# Side-chain edits at an antibody interface with a Nudix hydrolase domain protein

A surface that mixes acidic and basic side chains with aromatic rings and prolines requires a binder to match charges and cover nonpolar patches within a small area. A site formed largely by loops and helices on a Nudix hydrolase domain-containing protein from Rhodobacterales posed this problem for an antibody Fv.

Target sequence: MGRPISGAKLALFVGDRLATMLRDDGPNMKWPNYWDLPGGGWEEGETPLQCALRETQEELNLAIDPGIVRWGRDYGATSGNITWFFAAHVPAETAQDIALGDEGQAWDLMDVQTFLDHDMVVPLFKPRLRDYLAGVRSAEF

Starting Fv: VH: QVQLQESGPGLVKPSQTLSLTCSFSGFSVSGSYFAAGWIRQPSGKGLEWLAHIYSPDRIYYNPSLKSRLTISKDTSKNQVSLKITSVTAADTAVYFCAHLNEAIIGFDYWGQGTLVTVSS VL: DIQMTQSTSSLSASVGDRVTITCRASQSIEFFLNWYQQKPGKAVKLLIYYTDDLQSGVPSRFSGSGSGTDYTLTISSLQQEDFATYFCQQKNPRTGTFGQGTKLEIK

Modelled complex:
């Protein structure tokens, strides 16, 4: 049985650059060796925002104040479940606190245009990031 | 409403260059995430991917045909073009253009195709 | 170069049948596998992308599965409008090799 919310992602701007993670390699893993955004699968009892921030803490060792997240939208997955995509900005100095968690091969701060043009970025996030950059209205969350 | 329309010469003589255009409506060819490709189908045979283009710097060709293919965008006409040099009878096919959805990595809208016959 | 093989070129079935169409890659393609439907006189239609994701507007009786080199398209209860030719395609950002096609015909 699918959950009504399948997961959440965070477009985290550290200064002018986007925090990204290189996904693990494996024969049965989807998007192996692709650059990903912090986030992941929903867990019962949390909001979509709590999901995105919990995953960000686990993956990049960053505790993001929910109060600074001012933009988010829900997107339909092909399965009929909902995924959320949030955007937030932190000072460039926050980079000093980033540490890779137990998953992923690496992290990087990537220029936004580099992310959008990169063949090895999980492609589903590109139109969602473009919505944010174009000023599409946030949903309530 | 998205519409794609192929335009081609119909008949081409061997050794000439085949030029095809695809006109888009409902998408802007100049959009930052616009992508498109060309696929062909010889009579009674399967589909053969030829090329696709994301941007002038992100172009990909079928390796078996790469030396003969050029794909390009014309943003002023909202068109995507394909050229195939030095054609032979083996290039006789229906030629399709298709929109390439970068987010899903799939050809989600196709034209109806245009027949090109290579004959002397 | 990656080769895609649909070993069955033609398949006969009746309305209501469960139909499975297979596709094999010459090497692992890491879930980069799409399925398309072609009918005479109609535009080619994307059904499934990235192994098992259903394209918008495609009926839920269509599903995909697979990993590594072996992939399948399943139609759970065949309808009259599903008689067509089905193509798999290995598709990542840089490549796009099609299989030969499987024609699904009325029994």
């Amino acid at each position: 049985m699918g959950r009504p919310i399948s997961g959440a992602k965070l477009a985290l701007f550290v200064g002018d650059r986007l925090a990204t993670m290189l996904r693990d390699d494996g024969p049965n893993m989807k998007w192996p060796n692709y650059w990903d955004l912090p986030g992941g699968g929903w867990e019962e009892g949390e909001t979509p925002l709590q999901c995105a921030l919990r995953e960000t803490q686990e993956e990049l060792n960053l505790a993001i104040d929910p109060g600074i997240v001012r933009w988010g939208r829900d997107y339909g997955a092909t399965s009929g479940n909902i995924t959320w995509f949030f955007a937030a900005h932190v000072p460039a100095e926050t980079a000093q606190d980033i540490a890779l968690g137990d998953e992923g091969q690496a992290w990087d701060l990537m220029d936004v245009q580099t992310f959008l043009d990169h063949d090895m970025v999980v492609p589903l996030f590109k139109p969602r990031l473009r919505d944010y950059l174009a000023g599409v209205r946030s949903a309530e969350f | 409403q998205v519409q794609l329309q192929e335009s081609g010469p119909g008949l081409v003589k061997p050794s000439q260059t085949l030029s095809l255009t695809c006109s888009f409506s409902g998408f802007s060819v100049s959009g930052s995430y616009f992508a498109a490709g060309w696929i062909r189908q010889p009579s009674g045979k399967g589909l053969e991917w030829l090329a696709h283009i994301y941007s002038p710097d992100r172009i990909y060709y079928n390796p078996s045909l790469k030396s003969r293919l050029t794909i390009s965008k014309d943003t002023s006409k909202n068109q995507v073009s394909l050229k195939i040099t030095s054609v032979t009878a083996a290039d006789t096919a229906v030629y399709f253009c298709a929109h390439l959805n970068e987010a899903i990595i799939g050809f989600d809208y196709w034209g109806q195709g245009t027949l090109v016959t290579v004959s002397s | 170069d990656i080769q895609m093989t649909q070993s069955t070129s033609s398949l006969s079935a009746s309305v209501g049948d469960r139909v499975t169409i297979t596709c094999r890659a010459s090497q692992s393609i890491e879930f980069f596998l799409n399925w398309y439907q072609q009918k005479p006189g109609k535009a080619v239609k994307l059904l499934i992308y990235y192994t098992d994701d259903l394209q918008s507007g495609v009926p839920s009786r269509f599903s995909g599965s697979g990993s590594g080199t072996d992939y399948t398209l399943t139609i759970s209860s065949l309808q009259q409008e599903d008689f067509a030719t089905y193509f798999c395609q290995q598709k990542n950002p840089r490549t796009g090799t099609f299989g030969q096609g499987t024609k699904l015909e009325i029994k």

All structures were computational models, and all outcomes were predicted from them rather than measured. HC and LC mark the binder's heavy and light chains, with residues numbered sequentially along each. Every mutant was made from and compared with the working design, initially the starting Fv.

## 1. LC Leu54 to His

LC Leu54, in CDR-L2, only grazed target Thr78. With His in its place, predicted binding was about the same, and the edit was not kept. His made equally marginal contact, suggesting that this position contributed little.

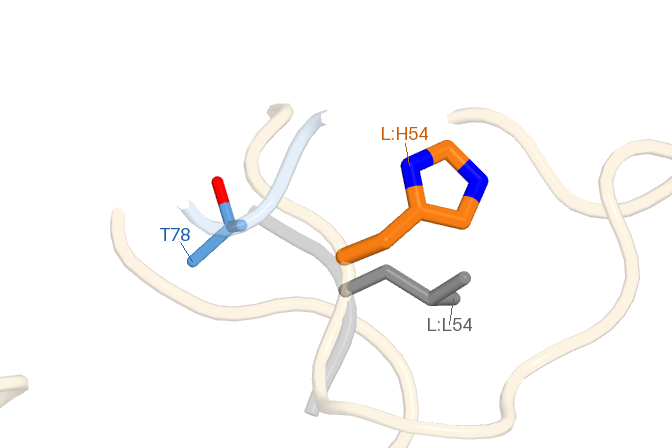
LC Leu54 (gray) to His (orange), beside target Thr78 (blue). Dashes in these pictures mark polar contacts in a single prediction; the discussion ignores those that don't recur across predictions.

## 2. HC Glu102 to Arg

This edit reversed the charge of HC Glu102 in CDR-H3, which formed salt bridges with target Lys126 and Arg130. The mutant was predicted to bind far worse, so Glu stayed. The complex could not be modeled reliably, but Arg probably replaced attraction to these basic residues with repulsion.

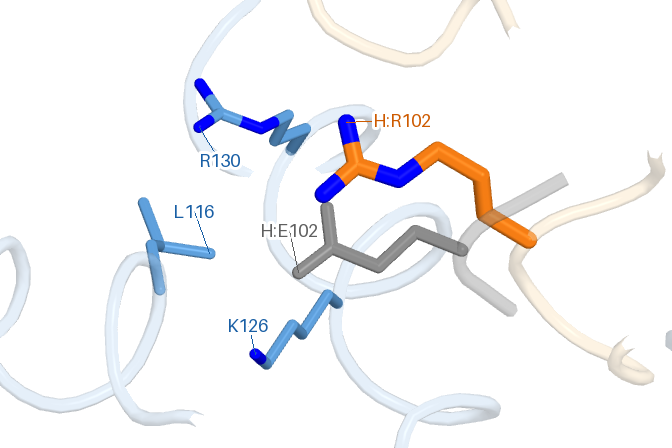
HC Glu102 to Arg, with target Leu116, Lys126 and Arg130.

## 3. LC Asp52 to Gln

LC Asp52 in CDR-L2, a salt-bridge partner of target Lys30, was changed to Gln. The predicted effect was negative, and Asp was retained. The neutral amide scarcely reached Lys30, making the lost charge pair the likely cause.

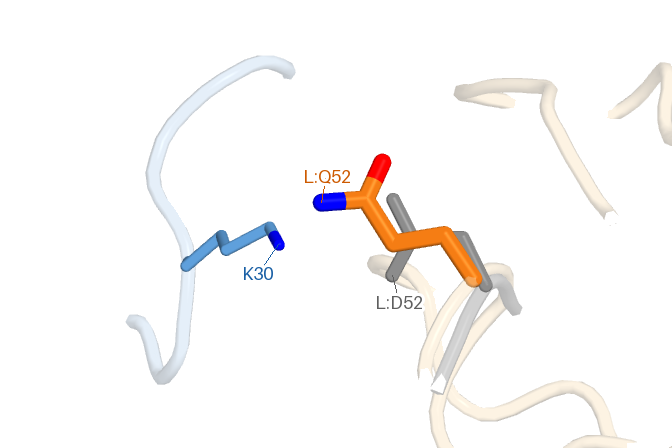
LC Asp52 to Gln, with target Lys30.

## 4. LC Asp53 to Ser

The neighboring LC Asp53, which only brushed target Thr78, became Ser. Predicted binding was essentially unchanged, as was that faint contact. The carboxylate apparently added little in this design, and the edit was not carried forward.

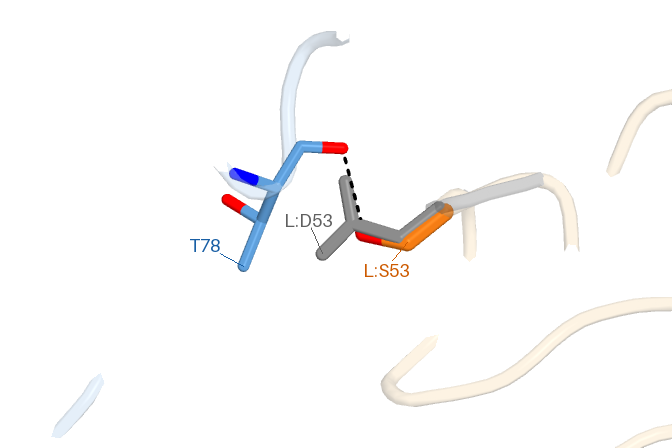
LC Asp53 to Ser, with target Thr78.

## 5. LC Phe32 to His

LC Phe32 in CDR-L1 lay against target Trp31 and Tyr34. Changing it to His was predicted to improve binding, and this mutant became the working design. His kept both ring contacts and added a hydrogen bond to target Tyr34, while LC Asp53 settled against target Thr78. A smaller, polar ring may have suited these aromatic partners, which carry polar groups of their own.

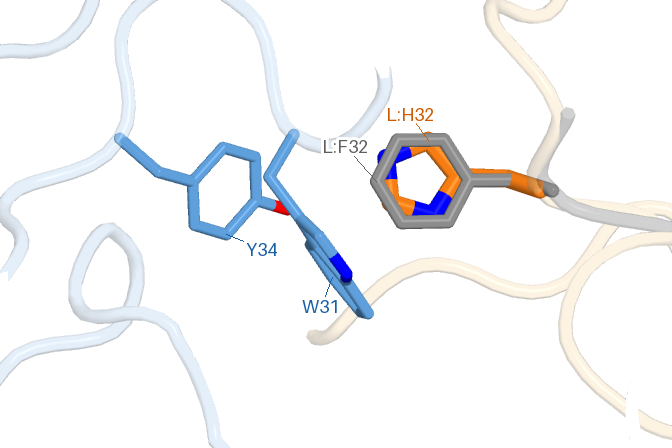
LC Phe32 to His, with target Trp31 and Tyr34.

## 6. LC Tyr50 to Val

Val replaced LC Tyr50 in CDR-L2, which rested on target Lys30 and Trp31 and hydrogen-bonded to the latter's backbone. Predicted binding was stronger, and the edit was kept.

Val still contacted both residues, and its backbone formed a hydrogen bond to target Lys30. Elsewhere, HC Ile105 lost contact with target Trp31, and hydrogen bonds from LC His32 to target Tyr34 and from LC Asp53 to target Thr78 disappeared. A compact side chain may have fitted the target loop more easily, although the contacts alone did not explain the gain.

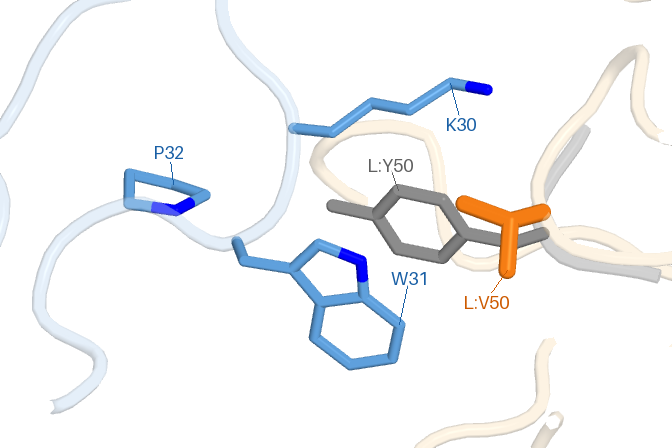
LC Tyr50 to Val, with target Lys30, Trp31 and Pro32.

## 7. LC Glu30 to Gln

LC Glu30 in CDR-L1 touched target Pro32 and lay near the like charge of target Asp25. Substituting Gln had a roughly neutral predicted effect, so Glu remained. Gln preserved the proline contact while removing the charge, which suggested that any repulsion had cost little.

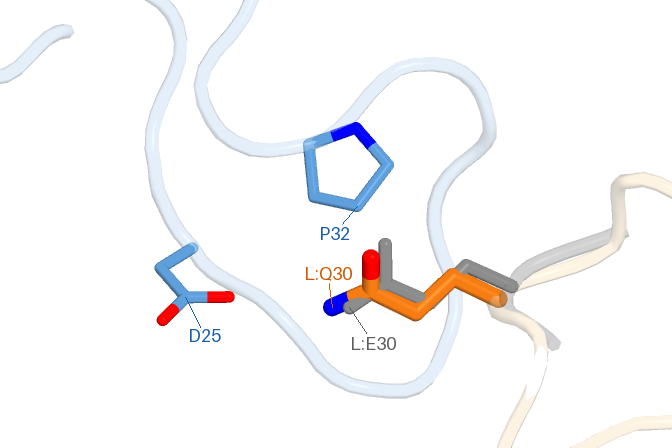
LC Glu30 to Gln, with target Asp25 and Pro32.

## 8. HC Ile105 to Trp

HC Ile105 in CDR-H3, then resting against target Pro123, was enlarged to Trp. The edit was predicted to impair binding severely and was dropped. Trp nevertheless reached target Trp31, Tyr34 and Pro123, and LC His32 regained its hydrogen bond to Tyr34. These added contacts did not account for the loss; the bulky indole may have crowded the interface.

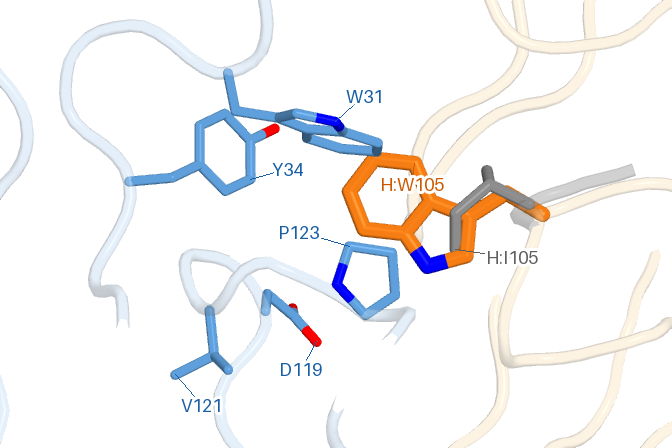
HC Ile105 to Trp, with target Trp31, Tyr34 and Pro123.

## 9. LC Phe31 to Lys

LC Phe31 in CDR-L1 spanned target Asn28, Met29 and Lys30. The Lys mutant was predicted to bind better and became the working design. The new side chain contacted only Asn28; HC Ile105 recovered its contact with target Trp31, and LC Val50 lost its backbone hydrogen bond. A flexible, hydrophilic residue may have suited this largely polar loop better than a phenyl ring, even without a new salt bridge.

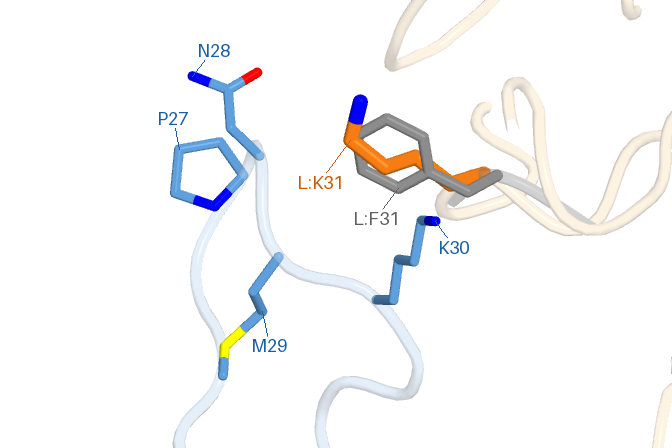
LC Phe31 to Lys, with target Pro27, Asn28, Met29 and Lys30.

## 10. LC Glu30 to Phe

LC Glu30, still against target Pro32 and near target Asp25, was changed to Phe. Predicted binding was weaker, and Glu stayed. Phe kept the proline contact but found no new partner. Since Gln had been tolerated, ring bulk or lost polarity was a likelier cause than lost charge.

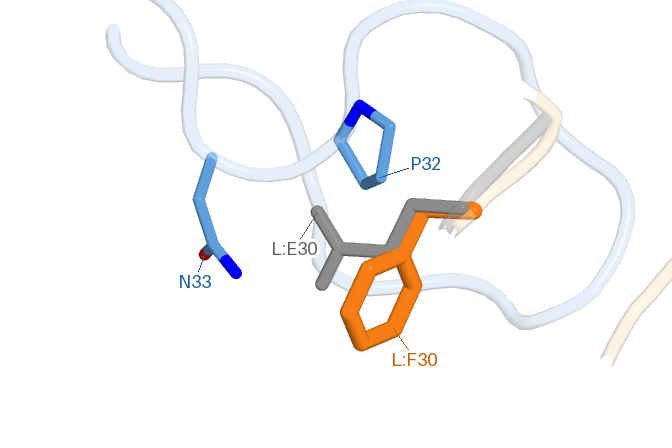
LC Glu30 to Phe, with target Pro32 and Asn33.

## 11. LC His32 to Phe

LC His32, lying against target Trp31 and Tyr34, was returned to the original Phe. The predicted effect was strongly negative, so His was retained. Phe touched the same partners, and His had no hydrogen bond to Tyr34 in this working design, leaving the difference unexplained by contacts. Both directions of the swap were consistent with a preference for the smaller, polar ring.

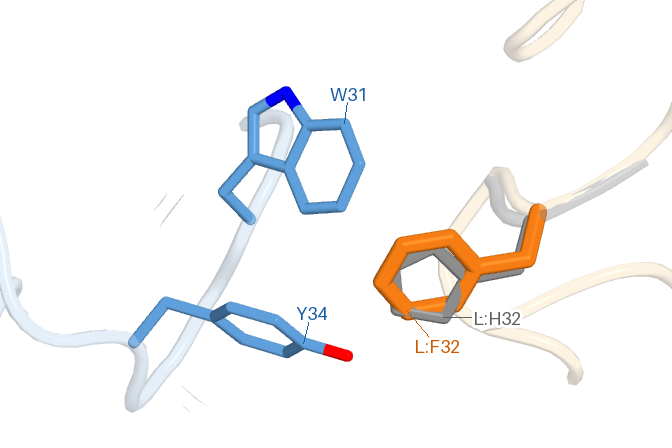
LC His32 to Phe, with target Trp31 and Tyr34.

## 12. HC Phe34 to Leu

HC Phe34 in CDR-H1 had no persistent contact with the target. Its replacement by Leu was predicted to improve binding and was carried forward. Leu also stayed clear of the target, although LC Asp53 gained packing against target Thr78. The effect was presumably indirect, perhaps through an adjustment of the binding loops.

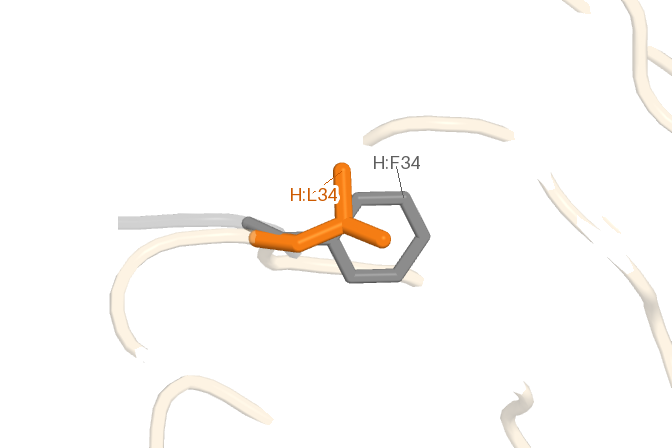
HC Phe34 to Leu, with no target residue near enough to show.

## 13. HC Pro56 to Glu

HC Pro56 in CDR-H2, likewise without a consistent target partner, became Glu. This mutant was predicted to bind worse and was set aside. Glu formed a salt bridge with target Arg130 but also pressed against the acidic target Asp117. That repulsion, or the loss of proline's constraint on the loop, may have outweighed the new charge pair.

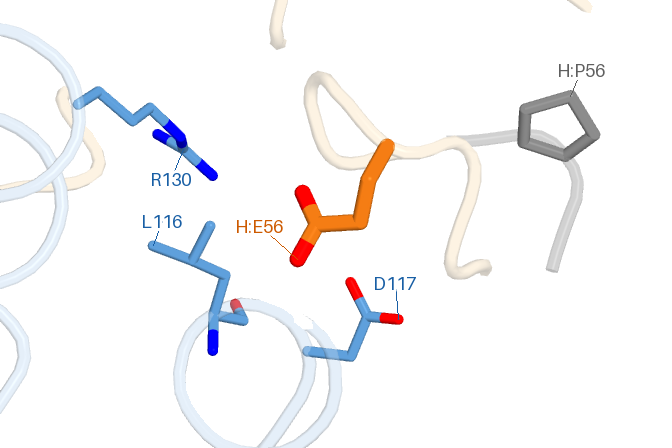
HC Pro56 to Glu, with the earlier binder overlaid on the new pose beside target Leu116, Asp117 and Arg130.

## 14. HC Arg58 to Tyr

HC Arg58 in CDR-H2 formed a salt bridge with target Asp119, lay against target Asp117 and hydrogen-bonded to its backbone. It also sat near the like charge of target Lys126. With Tyr here, predicted binding was much weaker, and Arg stayed. Only the packing against Asp117 survived, suggesting that the polar interactions had been worth far more than any relief of repulsion.

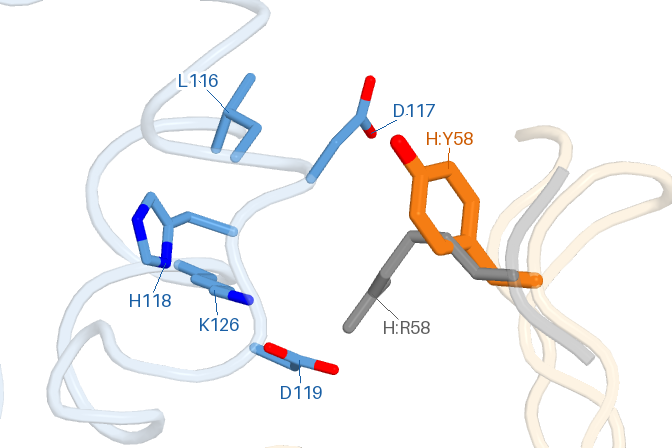
HC Arg58 to Tyr, with target Asp117, Asp119 and Lys126.

## 15. LC Asp53 to Tyr

Tyr replaced LC Asp53, which by now formed a salt bridge with target Lys30 and both touched and hydrogen-bonded to target Thr78. The edit was predicted to impair binding and was not kept. Tyr lay against both residues and hydrogen-bonded to Lys30, but the salt bridge and the bond to Thr78 were gone. Those losses or the added bulk may have been responsible; Ser had been tolerated when Asp made neither interaction.

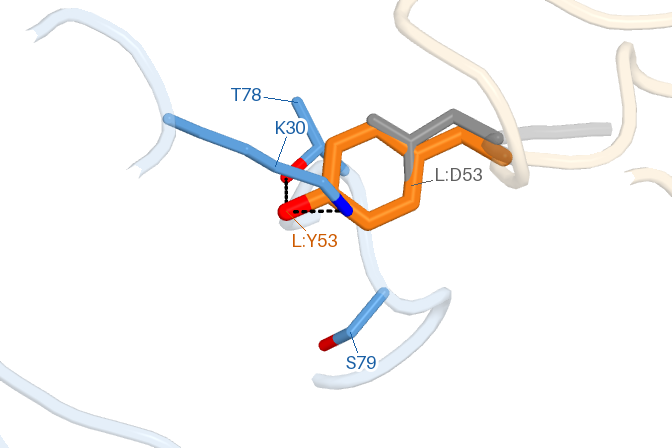
LC Asp53 to Tyr, with target Lys30, Thr78 and Ser79.

## The resulting design

The best design combined LC Phe31 to Lys, LC Phe32 to His, LC Tyr50 to Val and HC Phe34 to Leu. It was predicted to bind far better than the starting Fv, and its interface was modeled with confidence.

Final Fv: VH: QVQLQESGPGLVKPSQTLSLTCSFSGFSVSGSYLAAGWIRQPSGKGLEWLAHIYSPDRIYYNPSLKSRLTISKDTSKNQVSLKITSVTAADTAVYFCAHLNEAIIGFDYWGQGTLVTVSS VL: DIQMTQSTSSLSASVGDRVTITCRASQSIEKHLNWYQQKPGKAVKLLIYVTDDLQSGVPSRFSGSGSGTDYTLTISSLQQEDFATYFCQQKNPRTGTFGQGTKLEIK

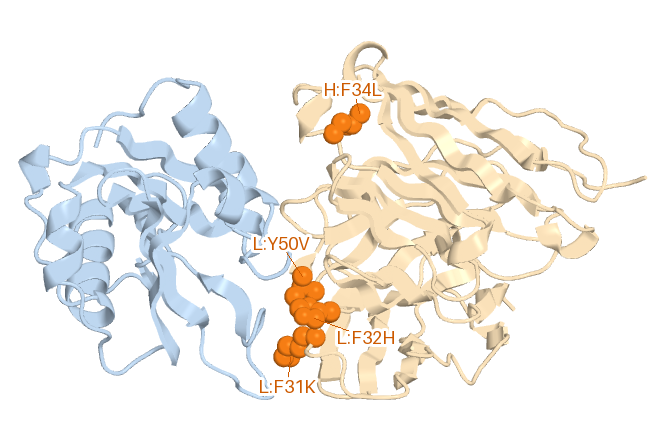
The final complex, with the target in pale blue, the binder in pale orange and the changed side chains as orange spheres.

## What the predictions favored

The predictions favored preserving complementary charges: an acid at HC 102 for target Lys126 and Arg130, Arg at HC 58 for target Asp117 and Asp119, and Asp at LC 52 for target Lys30. Asp was also preferred to Tyr at LC 53 once it engaged that lysine. HC Tyr60 and LC Arg94 contacted target Asp119 but were not varied.

Around target Trp31, moderately sized side chains were favored: a polar His ring at LC 32 and aliphatic Val and Ile at LC 50 and HC 105. Hydrophilic residues fared better than Phe at LC 30 and LC 31, and Leu did so at HC 34, outside the contact surface.

The models argued against bulky aromatics at these positions, against breaking the tested salt bridges and against adding an acid beside target Asp117. Additional contacts alone were a poor guide to predicted binding.